Biochemist: The target is a bacterial transcriptional regulator of the PadR-like family. Where does the nanobody sit on it?

Structural biologist: On a patch of helices and neighboring strands and loops, rich in tyrosines and basic residues. Every structure and effect on binding here comes from computation, not experiment.

Biochemist: The target sequence: MATKALIAASTKPMVLSILSYGENYGYNIIQEVERMSGGELQWTDAMLYPVLKRMEKEKLISSRWVKTESGRKRKYYKITDTGRAKLTEEKTQWLNVNTIFESLWGNQDRLSLTEIQIPIQ

The starting nanobody: QVQLVESGGGLVQPGGSLRLSCAASRSFDNDEWVGWYRQAPGKERESVASHTQYRPAIYADSVKGRFTISRDNAKNTVYLQMNSLKPEDTAVYYCTTPDDEKERLSWGQGTQVTVSS

Predicted complex (target, then binder):
């Protein structure tokens, strides 16, 4: 299980990374993070929705309402150009820290750090 | 406002099986995640299984190979087939689906599953 501090630090870049693949809605983001992390990152709706609201206020993402086939409203989020620039910055910072840890820990541990990297599209 | 009603819980011996049902007051969209969560006494609520029509279901490691989530959209119903039950599966099981307007999950009232000798 990841610590609360690590979850807090990684949430924004992970949301931006997921949205760089396309528009998404909040609960699907929670499910994709759980799946990709093998259950290590179990985000809740109470944790994620305030983060999305703050990221929208910072103009890193935008949202729109969609009426679904069943007639309910769903909120989709999209990464903005500002958000893509922030993602590039965050990716560089995290990869730099990873390089330092790989140097300190040796190459045998690099698999666990490399497996969490998400490509930018 | 969706209402979710779980049923099918009960007392069962270790190794036994139960099938939980979750009836919804509306239809599910194919891309809508529907999930089963559980909460044992004194423990945090945990995800058990989740399902959408477009992707493989997601299961907690502790239930993989034993539990199967499915849905019948014509009946507005989600199922959880639970096989090879163990005492550690004892919990209240909840059906959930997203409510973006309220920025939270919608939850049913839950159904008790008790696994004991």
């Amino acid at each position: 299980m990841a610590t609360k501090a690590l979850i807090a630090a990684s949430t924004k870049p992970m949301v931006l990374s997921i949205l760089s693949y396309g528009e998404n809605y909040g609960y699907n983001i929670i499910q994709e993070v759980e799946r990709m992390s093998g259950g290590e990152l179990q985000w809740t709706d109470a944790m994620l929705y305030p983060v999305l609201k703050r990221m929208e206020k910072e103009k890193l993402i935008s949202s729109r309402w969609v009426k679904t086939e069943s007639g309910r409203k769903r909120k989709y989020y999209k990464i903005t150009d500002t958000g893509r620039a922030k993602l590039t910055e965050e990716k560089t910072q995290w990869l730099n820290v990873n390089t330092i840890f790989e140097s300190l820990w040796g190459n045998q541990d690099r698999l666990s750090l490399t497996e969490i990297q998400i490509p930018i599209q | 406002q969706v209402q979710l009603v779980e049923s099918g819980g009960g007392l069962v011996q270790p190794g036994g099986s139960l099938r939980l049902s979750c009836a919804a007051s509306r239809s599910f969209d194919n891309d809508e995640w529907v999930g089963w969560y559980r909460q044992a006494p004194g423990k945090e609520r945990e995800s058990v299984a989740s399902h959408t029509q477009y992707r493989p279901a997601i299961y907690a490691d502790s239930v993989k190979g034993r539990f199967t989530i499915s849905r019948d959209n014509a009946k507005n119903t989600v199922y959880l087939q639970m096989n090879s039950l163990k005492p550690e599966d004892t919990a209240v099981y909840y059906c959930t689906t997203p409510d973006d307007e309220k920025e939270r999950l919608s939850w049913g009232q839950g159904t008790q599953v008790t696994v004991s000798s």

Numbering is sequential along each chain, with no antibody scheme. The best design so far is our reference, and mutations are always in the binder.

Round one is S27→D/D29→E/D31→Y in CDR1. S27 grazes target S70, D29 hydrogen-bonds to target T68 and S70 and pairs with R72 and R74, and D31 contacts target Y25 and R74. What is the impact on binding?

Structural biologist: Predicted binding strength drops sharply, and no reliable pose emerges. Losing D31's salt bridge may matter, but the three mutations can't be separated.

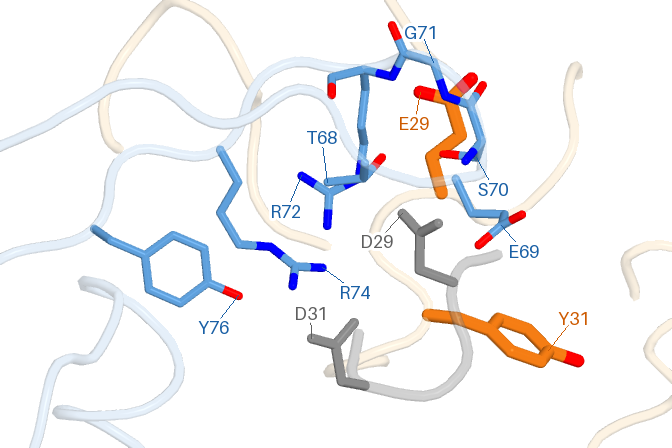
D29→E and D31→Y overlaid on the reference pose near target T68, S70, R72 and R74, with old side chains gray, new ones orange and target residues blue. These views use one predicted model apiece and draw its polar contacts as dashes; some don't hold up in repeat predictions, and the text doesn't count them.

Biochemist: In CDR2, I58 rests against target Q31 and R35, while R104 in CDR3 brushes target D45 and Y49. Is I58→S/R104→K harmful or helpful?

Structural biologist: Neither, apparently, in the model, so the reference stands. Serine only skims target Q31 and lysine skims D45, suggesting that the isoleucine's packing is dispensable here.

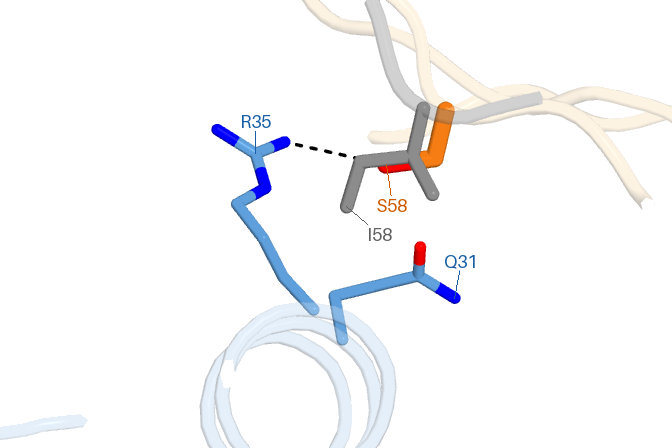
I58→S beside target Q31 and R35.

Biochemist: S27→F/D29→F replaces a light touch on target S70 and the aspartate's polar network. Does that harm or help the complex?

Structural biologist: It is predicted to be roughly neutral, and isn't kept. F27 grazes target S70 and R72, and F29 makes no lasting contact. Binder V2 now packs against target R72 and binder E32 pairs with R74, which may compensate.

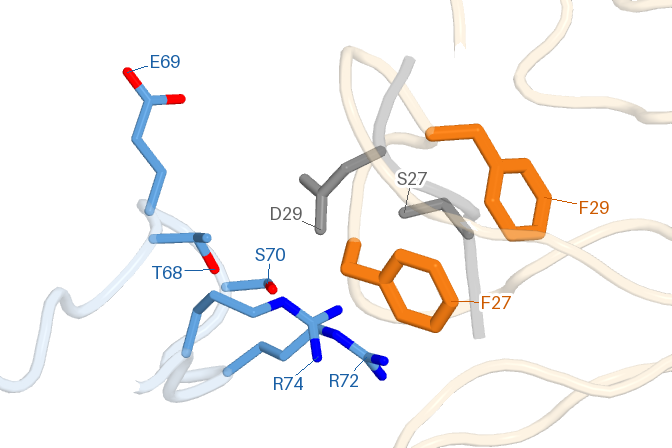
D29→F and S27→F near target T68, S70, R72 and R74.

Biochemist: I58 lies on target Q31 and R35, and E103 in CDR3 on target Y49. Would I58→M/E103→Q lose grip?

Structural biologist: No, its predicted grip tightens, making it the reference. The longer methionine also reaches target E34, while Q103 keeps Y49 and hydrogen-bonds to target Y77. Either could explain the gain.

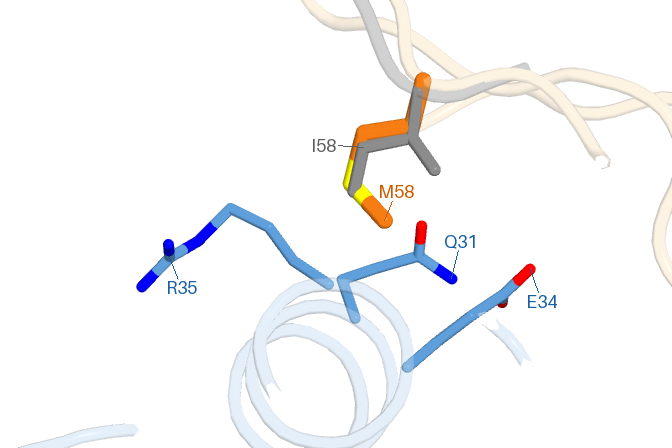
I58→M beside target Q31, E34 and R35.

Biochemist: R26 packs against target R72 despite their like charges, and D100 now forms a salt bridge with target R74. Does R26→S/D100→S tighten or loosen the complex?

Structural biologist: It loosens the modelled complex. S26 hydrogen-bonds to target R72 and S100 to the backbone of K75, but the salt bridge is gone. Removing an acid from this basic strand plausibly contributes.

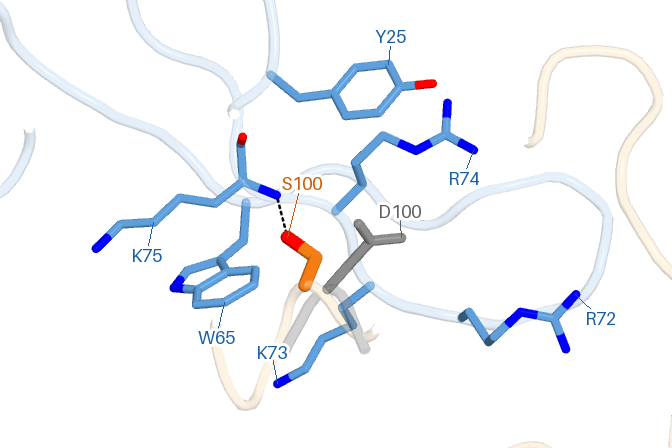
D100→S near target W65, R74 and K75.

Biochemist: S50 hydrogen-bonds to target Q31, D100 pairs with R74, and Q103 contacts Y49 and Y77. With S50→G/D100→W/Q103→I, which way would binding move?

Structural biologist: Steeply downward, by prediction, with no dependable pose. Three polar side chains disappear together, so none takes the blame alone.

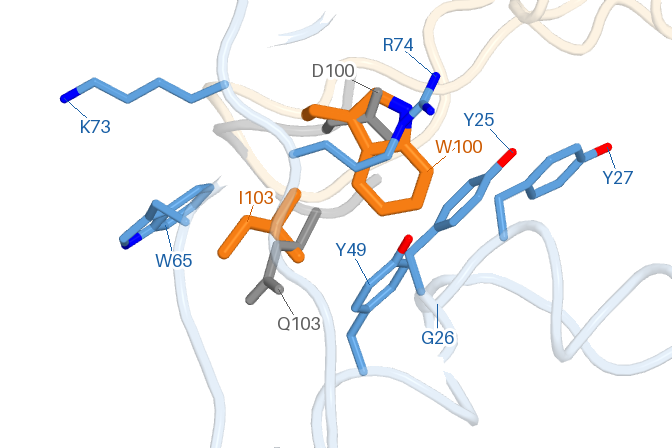
Q103→I and D100→W overlaid on the reference pose near target Y49, W65 and R74.

Biochemist: D29 hydrogen-bonds to target T68 and S70 and pairs with R72. What does D29→H do?

Structural biologist: Computed binding strength falls greatly, leaving no trustworthy pose. Histidine lacks the negative charge, but so did the phenylalanine tolerated alongside S27→F, so charge alone doesn't explain it.

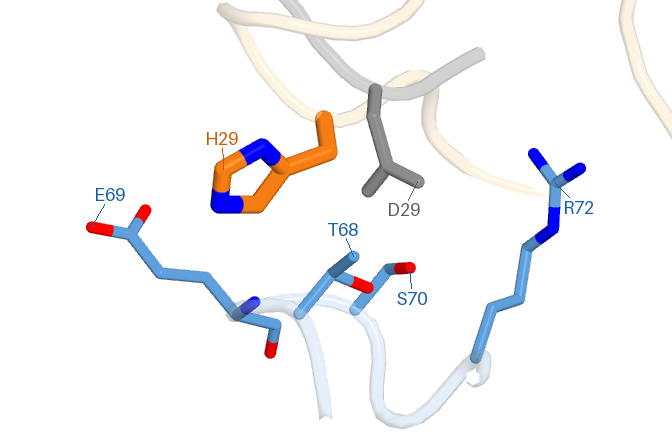
D29→H near target T68, E69, S70 and R72.

Biochemist: Q103 sits against target Y49 and bonds to Y77. Is Q103→W harmful or helpful?

Structural biologist: Very harmful, apparently: the model finds no convincing pose. A rigid indole is probably too bulky where slim, polar glutamate and glutamine both fit.

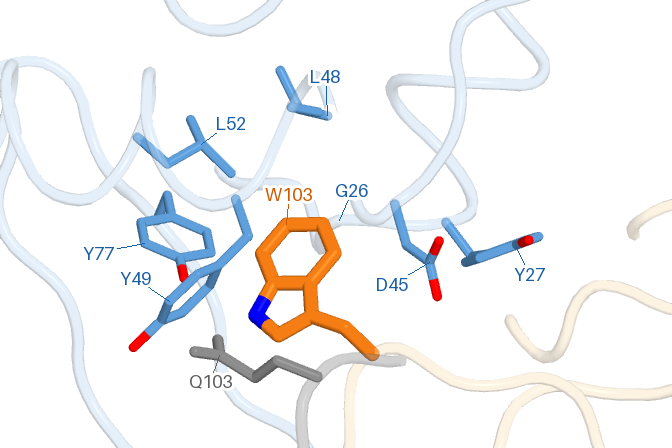
Q103→W near target Y27, Y49 and Y77.

Biochemist: W33 covers target Y25, Y27 and Q31 and bonds to N28. R55 contacts target N28 and E32, and D100 pairs with R74. How does the complex fare with W33→Y/R55→E/D100→Q?

Structural biologist: The prediction is severe harm, with no settled pose. Two salt bridges are removed and an acid would face target E32, though the smaller ring could also matter.

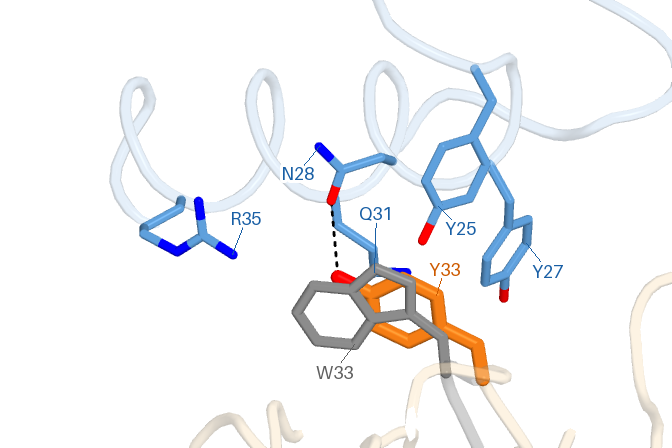
W33→Y near target Y25, Y27, N28 and Q31.

Biochemist: Y54 in CDR2 only brushes target E69. Would Y54→K lose grip?

Structural biologist: No, the predicted grip stays about the same, as does the reference. Lysine finds no stable partner despite the nearby acid, so this position seems peripheral.

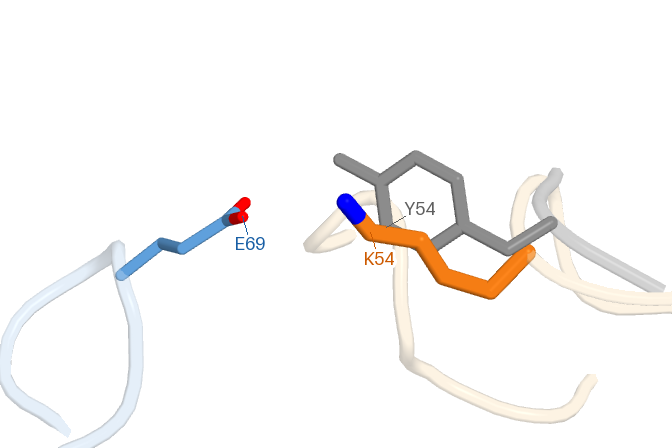
Y54→K near target E69.

Biochemist: W33→R/Y54→G/Q103→E changes the ring on target Y25, Y27 and Q31, the tyrosine near E69, and the amide bonded to Y77. Tighter or looser?

Structural biologist: Tighter in the model, and this becomes the reference. R33 packs against target Q31 and forms a salt bridge with E34, G54 has no lasting contact, and E103 stays on Y49. Arginine offers both a long packing surface and a charge, making it a plausible but unproven source of the gain.

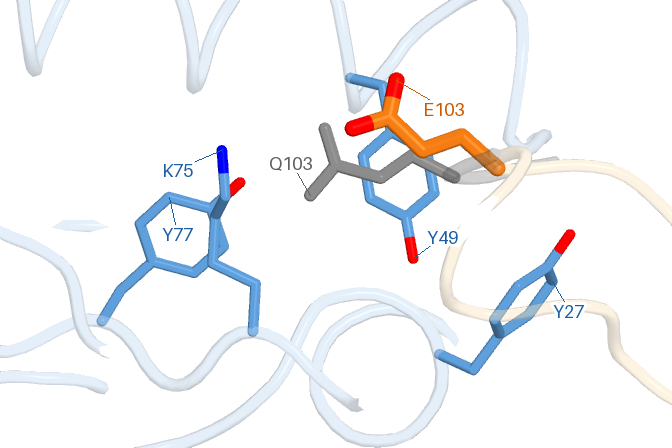
Q103→E near target Y27, Y49, K75 and Y77.

Biochemist: D31 bonds to target Y25 and pairs with R74, and P98 lies on target Y27. Where would D31→E/P98→F take binding?

Structural biologist: Far downward, most likely, as no credible pose is predicted. The charge is preserved, so extra length, extra bulk or the loss of proline's rigidity could be responsible.

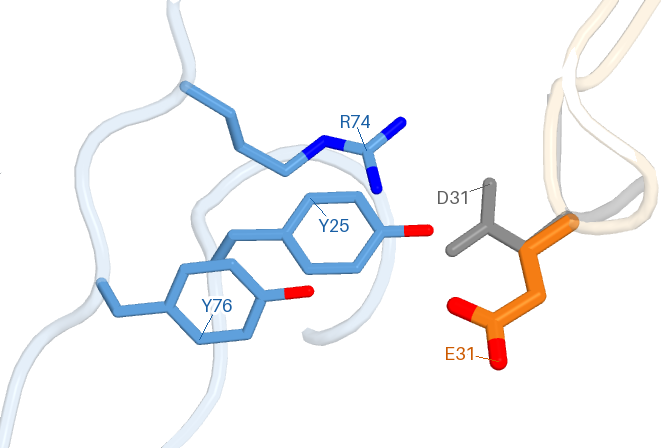
D31→E overlaid on the reference pose near target Y25, R74 and Y76.

Biochemist: R33 contacts target Q31 and E34, while Q53 and K102 have no regular partners. What is the impact of R33→W/Q53→R/K102→E?

Structural biologist: Predicted binding strength decreases sharply, with no reliable pose. Tryptophan served at 33 earlier, so the other mutations or the changed surroundings may be involved. The contacts don't settle it.

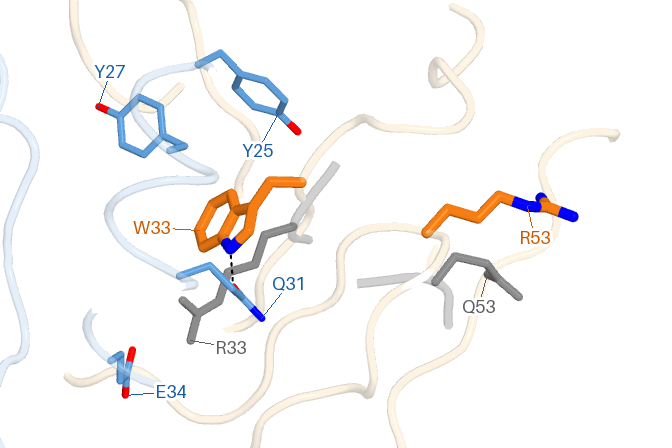
R33→W and Q53→R near target Y25, Y27, Q31 and E34.

Biochemist: R104 now hydrogen-bonds to target Y27 through backbone. Is R104→F harmful or helpful?

Structural biologist: Strongly harmful, apparently, with no firm pose in the model. Phenylalanine could keep a backbone bond, and lysine was tolerated, so perhaps the loop needs a flexible, basic side chain here.

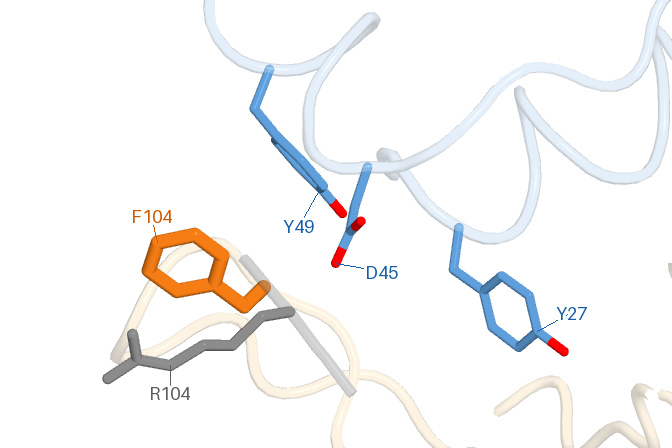
R104→F near target Y27, D45 and Y49.

Biochemist: M58 now only grazes target E34. Does M58→I harm or help the complex?

Structural biologist: It is predicted to help, and becomes the reference. The pose shifts, and isoleucine packs against target Q31 and R35. Binder D29 trades target R72 for R74, D31 bonds to target Y76, and R33 loses E34. The branched side chain seems to suit this version of the binder, though the gain may be spread across the interface.

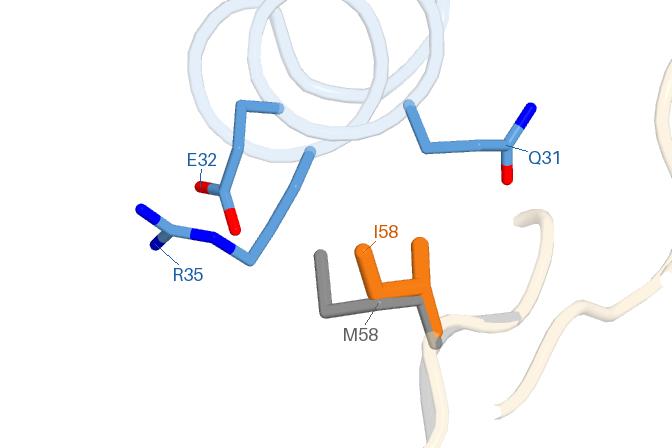
M58→I near target Q31, E32 and R35, with the earlier binder overlaid on the new pose.

Biochemist: N30 bonds to target E69. R33 now contacts target Y25, Y27, N28 and Q31, and E103 rests on Y49 and pairs with K53. Would N30→R/R33→F/E103→V lose grip?

Structural biologist: Yes, its predicted grip loosens drastically, and no pose is dependable. Phenylalanine and valine can't supply the polar side-chain bonds, but the three effects are entangled.

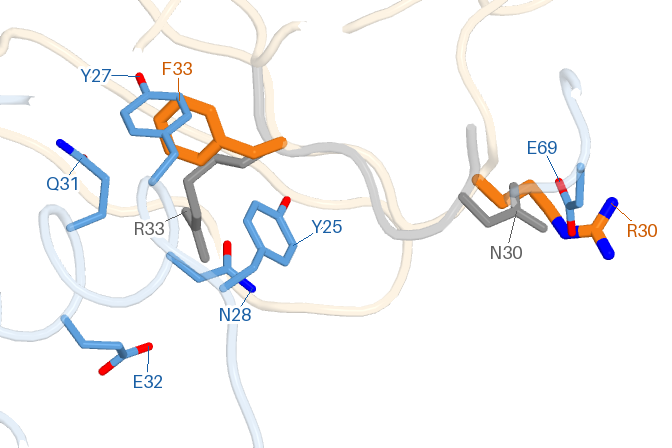
R33→F and N30→R overlaid on the reference pose near target Y27, N28, Q31 and E69.

Biochemist: R33→I alone changes that residue lying on target Y27 and Q31 and bonding to Y25 and N28. Tighter or looser?

Structural biologist: The modelled complex loosens. Isoleucine keeps the packing but loses both hydrogen bonds. This spot probably rewards a side chain that can also donate a hydrogen bond, as arginine and tryptophan can.

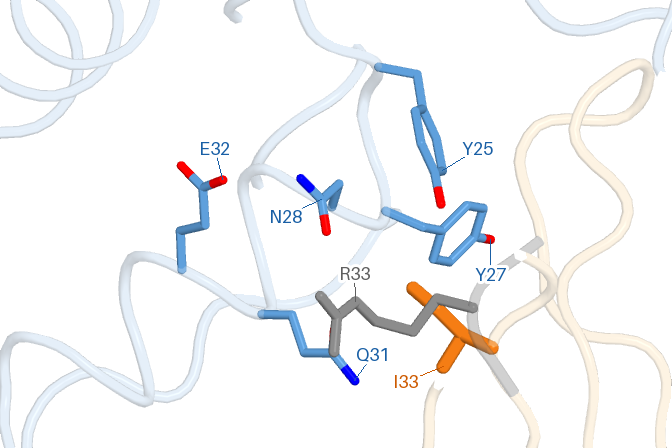
R33→I near target Y25, Y27, N28 and Q31.

Biochemist: L105 packs against target Y27 and D45, with a backbone bond to D45. Which way would L105→R move binding?

Structural biologist: Downward, by prediction. Arginine stays on target Y27 and keeps the backbone bond, but neither packs against D45 nor forms a salt bridge with it. The pose shifts, and binder D31 loses its bonds to target Y25 and Y76. Leucine's compact, nonpolar shape probably fits better.

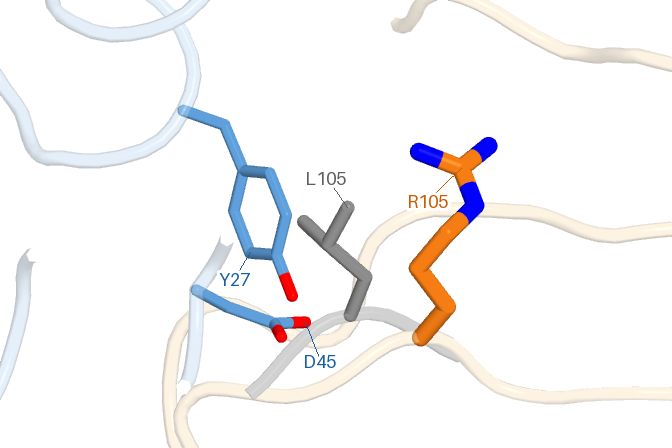
L105→R beside target Y27 and D45.

Biochemist: Which design is best overall?

Structural biologist: The reference produced by M58→I: QVQLVESGGGLVQPGGSLRLSCAASRSFDNDERVGWYRQAPGKERESVASHTQGRPAIYADSVKGRFTISRDNAKNTVYLQMNSLKPEDTAVYYCTTPDDEKERLSWGQGTQVTVSS

Positions 58 and 103 have returned to their original residues, so it differs from the start only by W33→R/Y54→G. Its predicted binding is far stronger, with a confidently modelled interface.

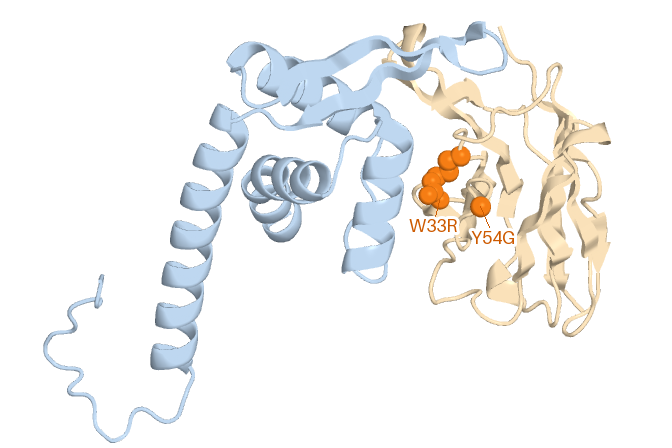
The final complex, with the target pale blue, the binder pale orange and side chains that differ from the start as orange spheres.

Biochemist: So what does this target want from a binder?

Structural biologist: The predictions favor acids facing its basic residues: binder D29 and D31 at target R74, D100 along R74 and K75, and E103 at Y49 and K53. Around target Y27, they favor compact packing from binder P98 and L105. At binder 33 they favor arginine, which both packs and hydrogen-bonds, with I58 resting on target Q31 and R35 and S50 bonding to Q31. Binder 54 needs no contact.

They disfavor large aromatics at binder 103 or 104, histidine at 29, isoleucine at 33 and arginine at 105. Replacing D31 or D100 also looks risky, although those losses always came alongside other mutations.